Interviewer: The target is a bacterial DUF7878 domain-containing protein: MIKINLKGDFRIKQEDLFDYSLEKLLSIDCWMIIKINDKIFYNDWICPLEFFAQYKKWKEVKGLNLKKSFQYVTTDNSENPILSFFWSPAKKSWCIDSCLKKYIDSSAFSDEDLYCFFKQFENEIETHVI

The starting binder is a nanobody: EVQLVESGGGLVQPGGSLRLSCAASGYTYSITLMGWYRQAPGKGREFVAAIWSSGRIYYADSVKGRFTISRDNSKNTVYLQMNSLRAEDTAVYYCAALAGGPGYSDYWGQGTQVTVSS

Where do they meet?

Designer: On a mostly helical surface. Numbering runs sequentially along each chain, not by an antibody scheme. The binder's CDR3 loop lies against target Phe18, Lys56 and Lys59, while CDR2 covers target Gln14, Glu126, Val129 and Ile130. All structures and outcomes here are computed, not measured.

Interviewer: What's the verdict on binder glycine 103 to serine, in CDR3?

Designer: Unfavorable: much weaker predicted binding. Glycine's backbone hydrogen bond to target Lys59 disappears, and serine only grazes the surface, apparently offering too little in this setting. The parent, our best design so far, stays.

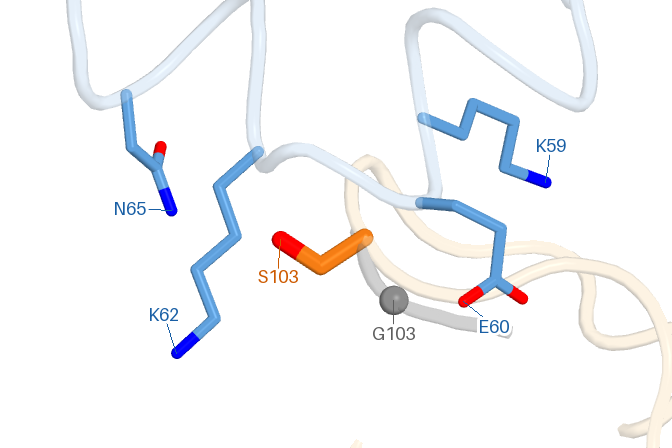
Glycine 103 to serine (old side chain gray, new orange), with target Lys59, Lys62 and Asn65 in blue. These views use one predicted model apiece and draw its polar contacts as dashes; some don't hold up in repeat predictions, and the text doesn't count them.

Interviewer: What about leucine 98 to tyrosine with glycine 103 to leucine?

Designer: Improvement, as modelled, making this the parent. In CDR3, Tyr98 keeps leucine's contacts with target Phe18 and Phe52, reaches Lys56, and hydrogen bonds to Lys59 and Glu122. A ring with a polar tip plausibly suits that mixed surface. Binder Leu103 trades the backbone bond for contact with target Asn65, so the credit can't be divided.

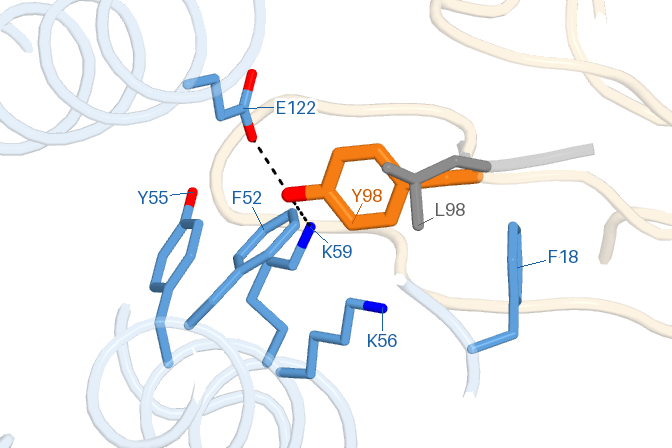
Leucine 98 to tyrosine, with target Phe18, Phe52, Lys59 and Glu122.

Interviewer: Does proline 102 to arginine tighten or loosen binding?

Designer: Seemingly neither, in the prediction, so proline stays. Both rest against target Leu64 and Tyr115, and arginine's added salt bridge to Glu112 brings no evident benefit.

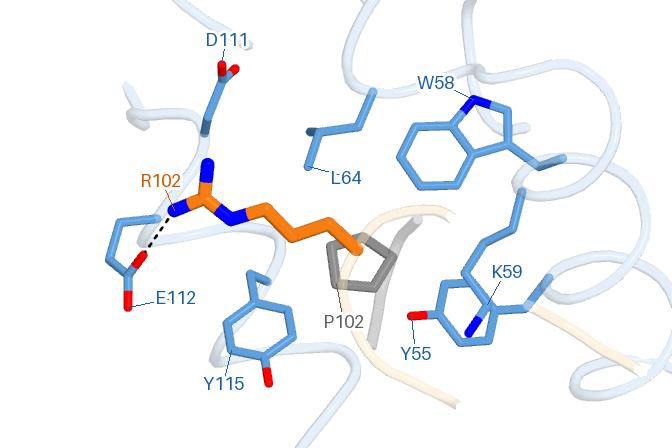
Proline 102 to arginine, with target Leu64, Glu112 and Tyr115.

Interviewer: With glycine 100 to leucine and leucine 103 to phenylalanine, is the complex more or less stable?

Designer: Far less stable, as computed. Leu100 meets target Glu122 and Phe103 still touches Asn65, but binder Tyr98 loses target Phe18. The added bulk may displace the loop.

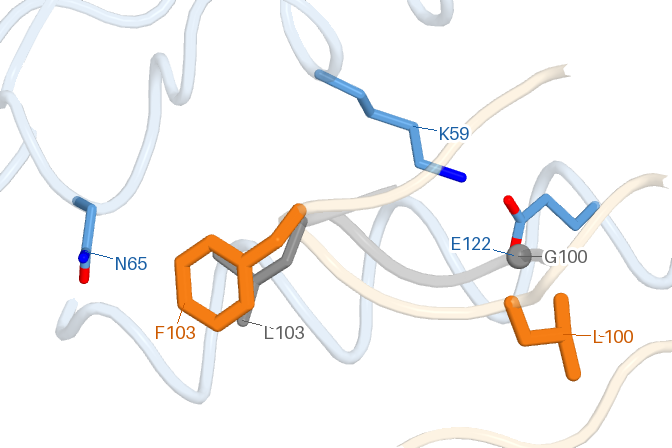
Glycine 100 to leucine and leucine 103 to phenylalanine, with target Lys59, Asn65 and Glu122.

Interviewer: Does glycine 100 to alanine weaken binding?

Designer: Yes, it's predicted to. Both residues only brush target Lys59 and Glu122, but binder Tyr98 again loses target Phe18. Even a methyl group may disturb this turn.

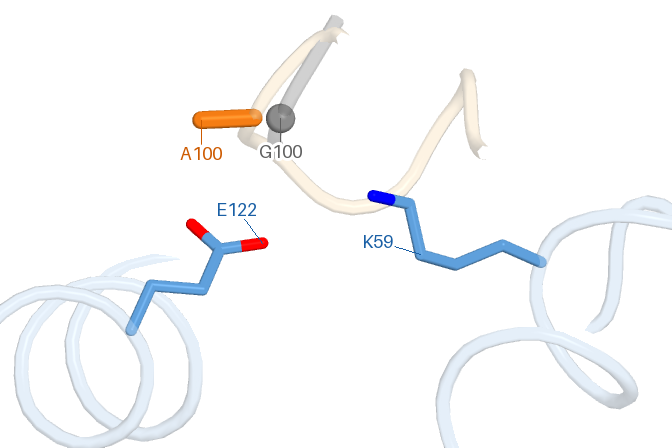
Glycine 100 to alanine, with target Lys59 and Glu122.

Interviewer: Is binding enhanced by tyrosine 104 to aspartate, also in CDR3?

Designer: Yes, predicted binding is enhanced, and this becomes the parent. The backbone bond to target Lys59 persists, while binder Tyr29 gains contact with target Tyr115 and binder Thr32 bonds to target Lys119. Aspartate's own contacts don't explain the gain.

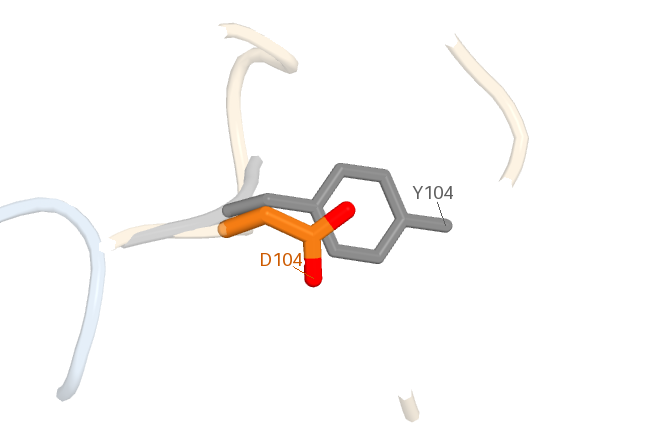
Tyrosine 104 to aspartate, with no target residue close enough to draw.

Interviewer: What's the verdict on tyrosine 58 to asparagine with tyrosine 98 to isoleucine?

Designer: Much weaker binding is expected. In CDR2, Tyr58 covers target Gln14, Val129 and Ile130, whereas asparagine keeps only Ile130. Ile98 retains the target's two phenylalanines but cannot make tyrosine's bonds to Lys59 and Glu122. Either loss could matter.

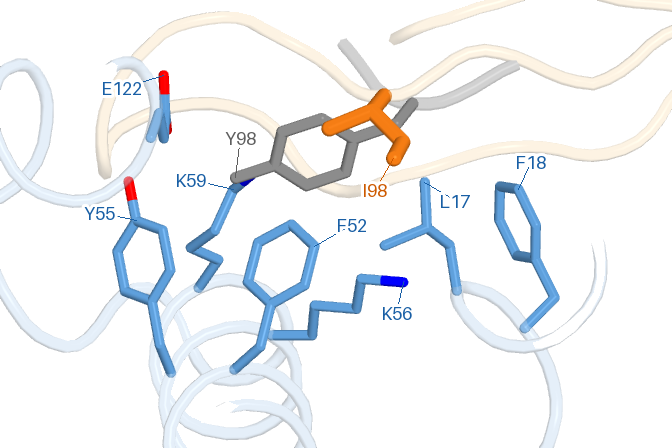
Tyrosine 98 to isoleucine, with target Phe18, Phe52, Lys59 and Glu122.

Interviewer: Sum up tyrosine 58 to phenylalanine with aspartate 106 to tryptophan.

Designer: A steep predicted decline. No reliable pose emerges, so the new contacts are unknown. In the parent, Tyr58 bonds to the backbone of target Val129, while CDR3's Asp106 bonds to target Tyr20 and forms a salt bridge with Lys56. The replacements lack the hydroxyl and the charge, respectively.

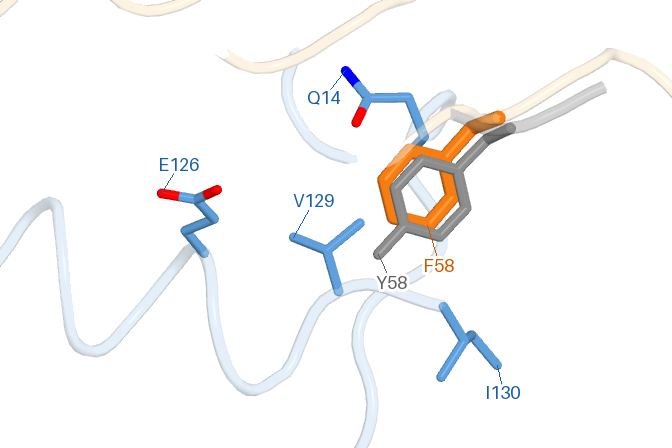
Tyrosine 58 to phenylalanine, with target Gln14, Val129 and Ile130.

Interviewer: With aspartate 106 to glutamate, is binding tightened or loosened?

Designer: Loosened, by the look of the prediction. Glutamate keeps target Phe18 and Tyr20 but loses the Lys56 salt bridge. The charge is unchanged, so the extra length probably misplaces it.

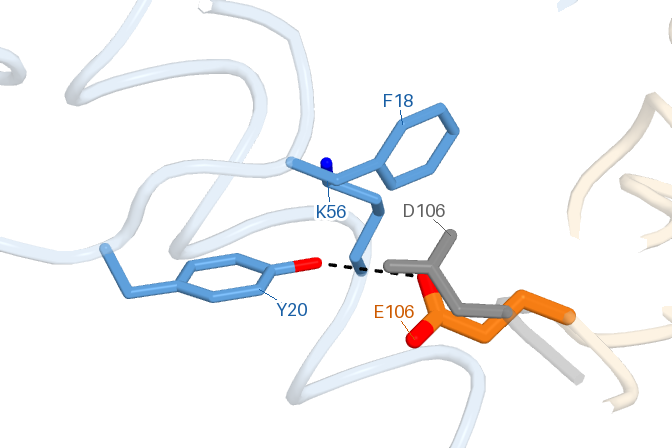
Aspartate 106 to glutamate, with target Phe18, Tyr20 and Lys56.

Interviewer: Would tryptophan 52 to tyrosine and arginine 56 to asparagine, in CDR2, make the complex more or less stable?

Designer: Less stable, as modelled. Tyr52 preserves the hydrogen bond to target Gln14 but loses Leu17. Asn56 hardly reaches target Glu126, whose backbone arginine bonds to. Both replacements may be too small.

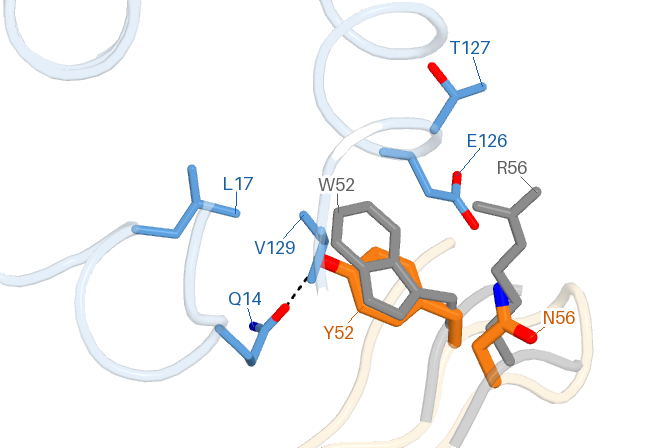
Tryptophan 52 to tyrosine and arginine 56 to asparagine, with target Gln14, Leu17 and Glu126.

Interviewer: Does threonine 32 to asparagine, in CDR1, with aspartate 106 to tryptophan weaken binding?

Designer: Yes, severely, according to the prediction. The binder can't be placed with confidence, leaving threonine's bond to target Lys119 and aspartate's contacts without known replacements. Both steps with this problem share Trp106, which casts suspicion on it without isolating it.

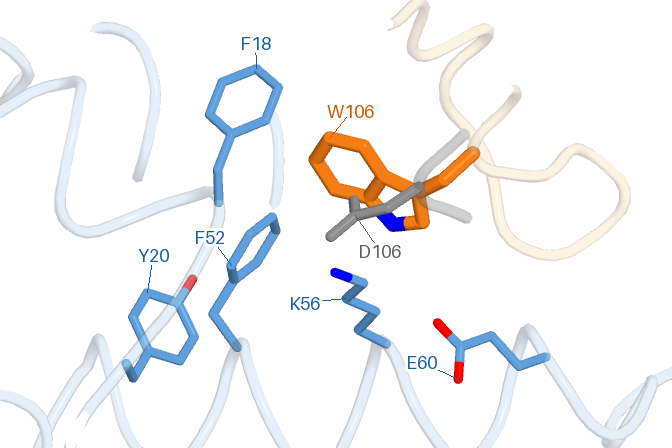
Aspartate 106 to tryptophan, with target Phe18, Tyr20 and Lys56.

Interviewer: Is binding enhanced by glycine 101 to alanine with leucine 103 to arginine?

Designer: No, computed binding is greatly diminished. Ala101 keeps the backbone bond to target Lys59. Arg103 still lies against target Lys62 and Asn65, but lacks the backbone bond to Lys62 that leucine makes in this parent. A stiffer turn or positive charge near lysine could be responsible.

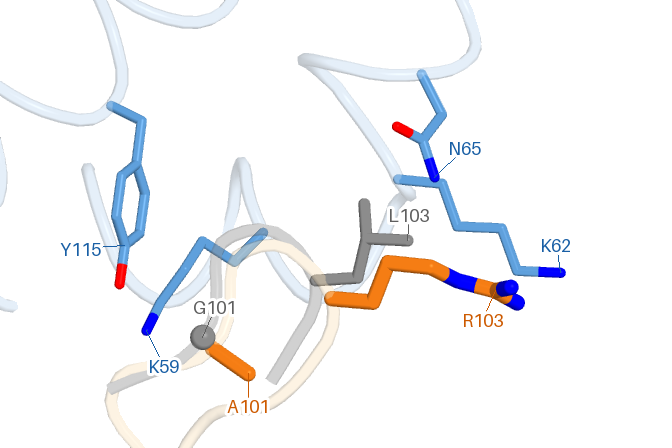
Glycine 101 to alanine and leucine 103 to arginine, with target Lys59, Lys62 and Asn65.

Interviewer: Your verdict on alanine 96 to threonine with aspartate 106 to glutamate?

Designer: Unfavorable: far weaker predicted binding. At the base of CDR3, Thr96 gives up alanine's contact with target Phe18. Glu106 again loses the salt bridge, and now sits near target Glu60, which may repel it.

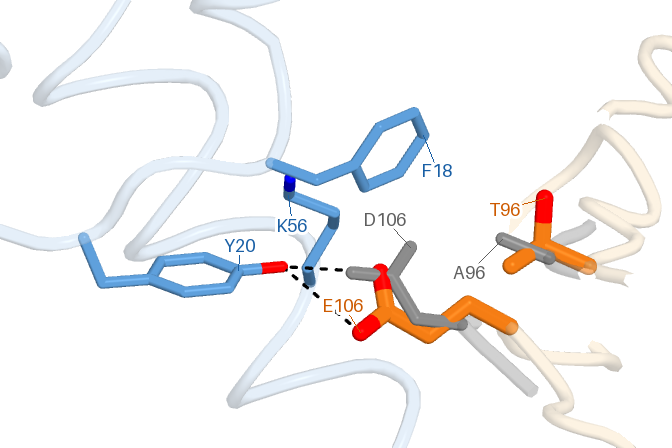
Alanine 96 to threonine and aspartate 106 to glutamate, with target Phe18, Tyr20 and Lys56.

Interviewer: What's the consequence of tyrosine 58 to histidine?

Designer: Negligible, as modelled, so tyrosine stays. Histidine covers the same target residues, with the hydrogen bond shifting from Val129's backbone to Ile130's. Another polar ring seems to suffice.

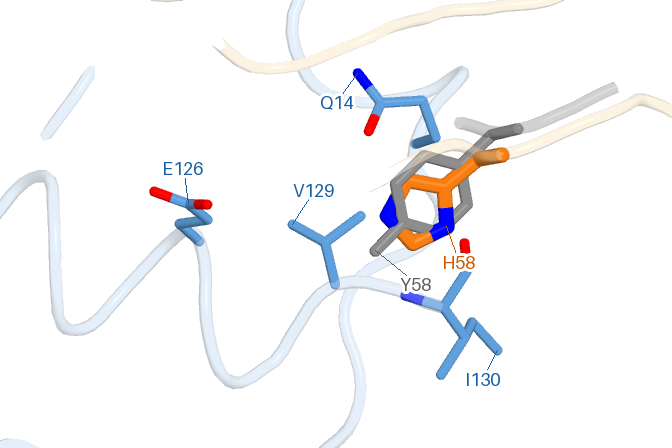
Tyrosine 58 to histidine, with target Gln14, Val129 and Ile130.

Interviewer: Do leucine 33 to tyrosine and glycine 100 to lysine tighten or loosen binding?

Designer: They're expected to loosen it. In CDR1, Tyr33 adds target Leu17 to leucine's Phe18 contact, and Lys100 gains a bond to target Asn123 and a salt bridge with Glu126. However, binder Tyr29, Thr32 and Ser54 lose contacts, which may outweigh those gains.

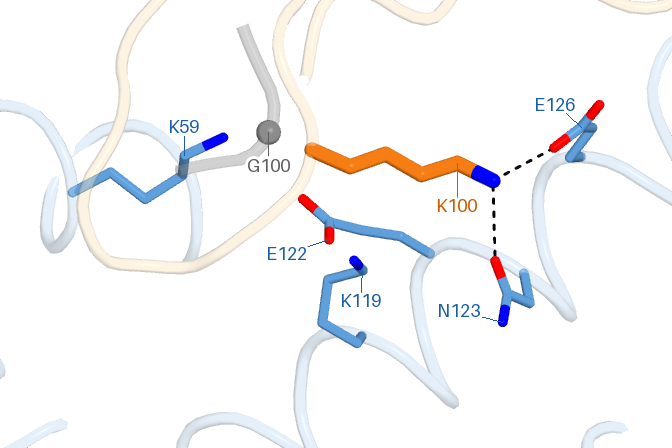
Glycine 100 to lysine, with target Lys119, Glu122, Asn123 and Glu126.

Interviewer: Is the complex more or less stable with leucine 33 to phenylalanine and aspartate 106 to asparagine?

Designer: Less stable, in the prediction. Phe33 also reaches target Leu17, but neutral Asn106 keeps only target Phe18, losing Tyr20 and Lys56. That fits a need for aspartate, though this step doesn't separate the edits.

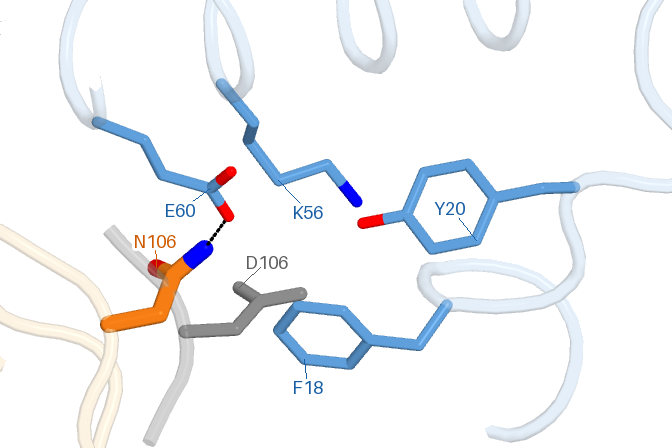
Aspartate 106 to asparagine, with target Phe18, Tyr20 and Lys56.

Interviewer: Does leucine 103 to serine weaken binding?

Designer: No, it's predicted to strengthen it, and the edit is kept. Serine only skims target Lys62 and Asn65, giving up leucine's packing and backbone bond, so the contacts don't explain this. Serine here fares badly in the first step, but there it replaces glycine in a loop without Tyr98 or Asp104. Context seems to matter.

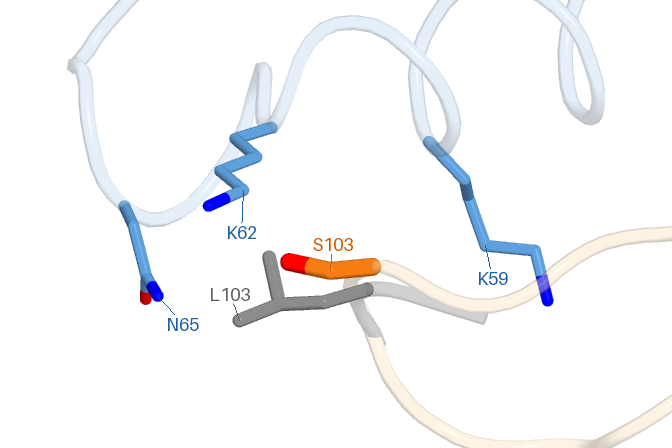
Leucine 103 to serine, with target Lys59, Lys62 and Asn65.

Interviewer: Which design is best overall?

Designer: That last one, combining leucine 98 to tyrosine, glycine 103 to serine and tyrosine 104 to aspartate. It has a confidently modelled interface and far better predicted binding than the start: EVQLVESGGGLVQPGGSLRLSCAASGYTYSITLMGWYRQAPGKGREFVAAIWSSGRIYYADSVKGRFTISRDNSKNTVYLQMNSLRAEDTAVYYCAAYAGGPSDSDYWGQGTQVTVSS

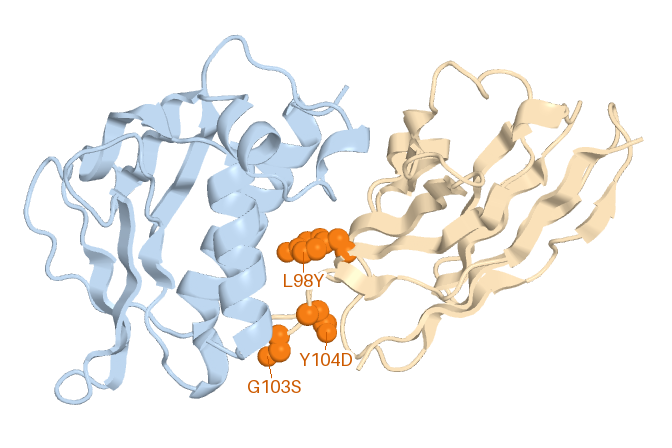
The final complex, target pale blue and binder pale orange, with side chains that differ from the start as orange spheres.

Interviewer: So what does this target want from a binder?

Designer: The predictions favor aspartate at binder position 106, apparently for its charge and reach toward target Lys56 and Tyr20. They also favor designs with tyrosine at 98, spanning target Phe52, Lys59 and Glu122, though it is never changed alone. In CDR2 they support a polar ring at 58 and keeping the Trp52 and Arg56 pair by target Glu126. Binder Leu33, Tyr37, Ala96 and Trp108 supply hydrophobic packing around target Phe18.

In the CDR3 turn, they favor glycine at 100 and possibly 101, aspartate over tyrosine at 104, and serine at 103 once Tyr98 and Asp104 are present. They discourage adding a side chain at 100, lengthening or neutralizing 106, and assuming that extra contacts make a better design.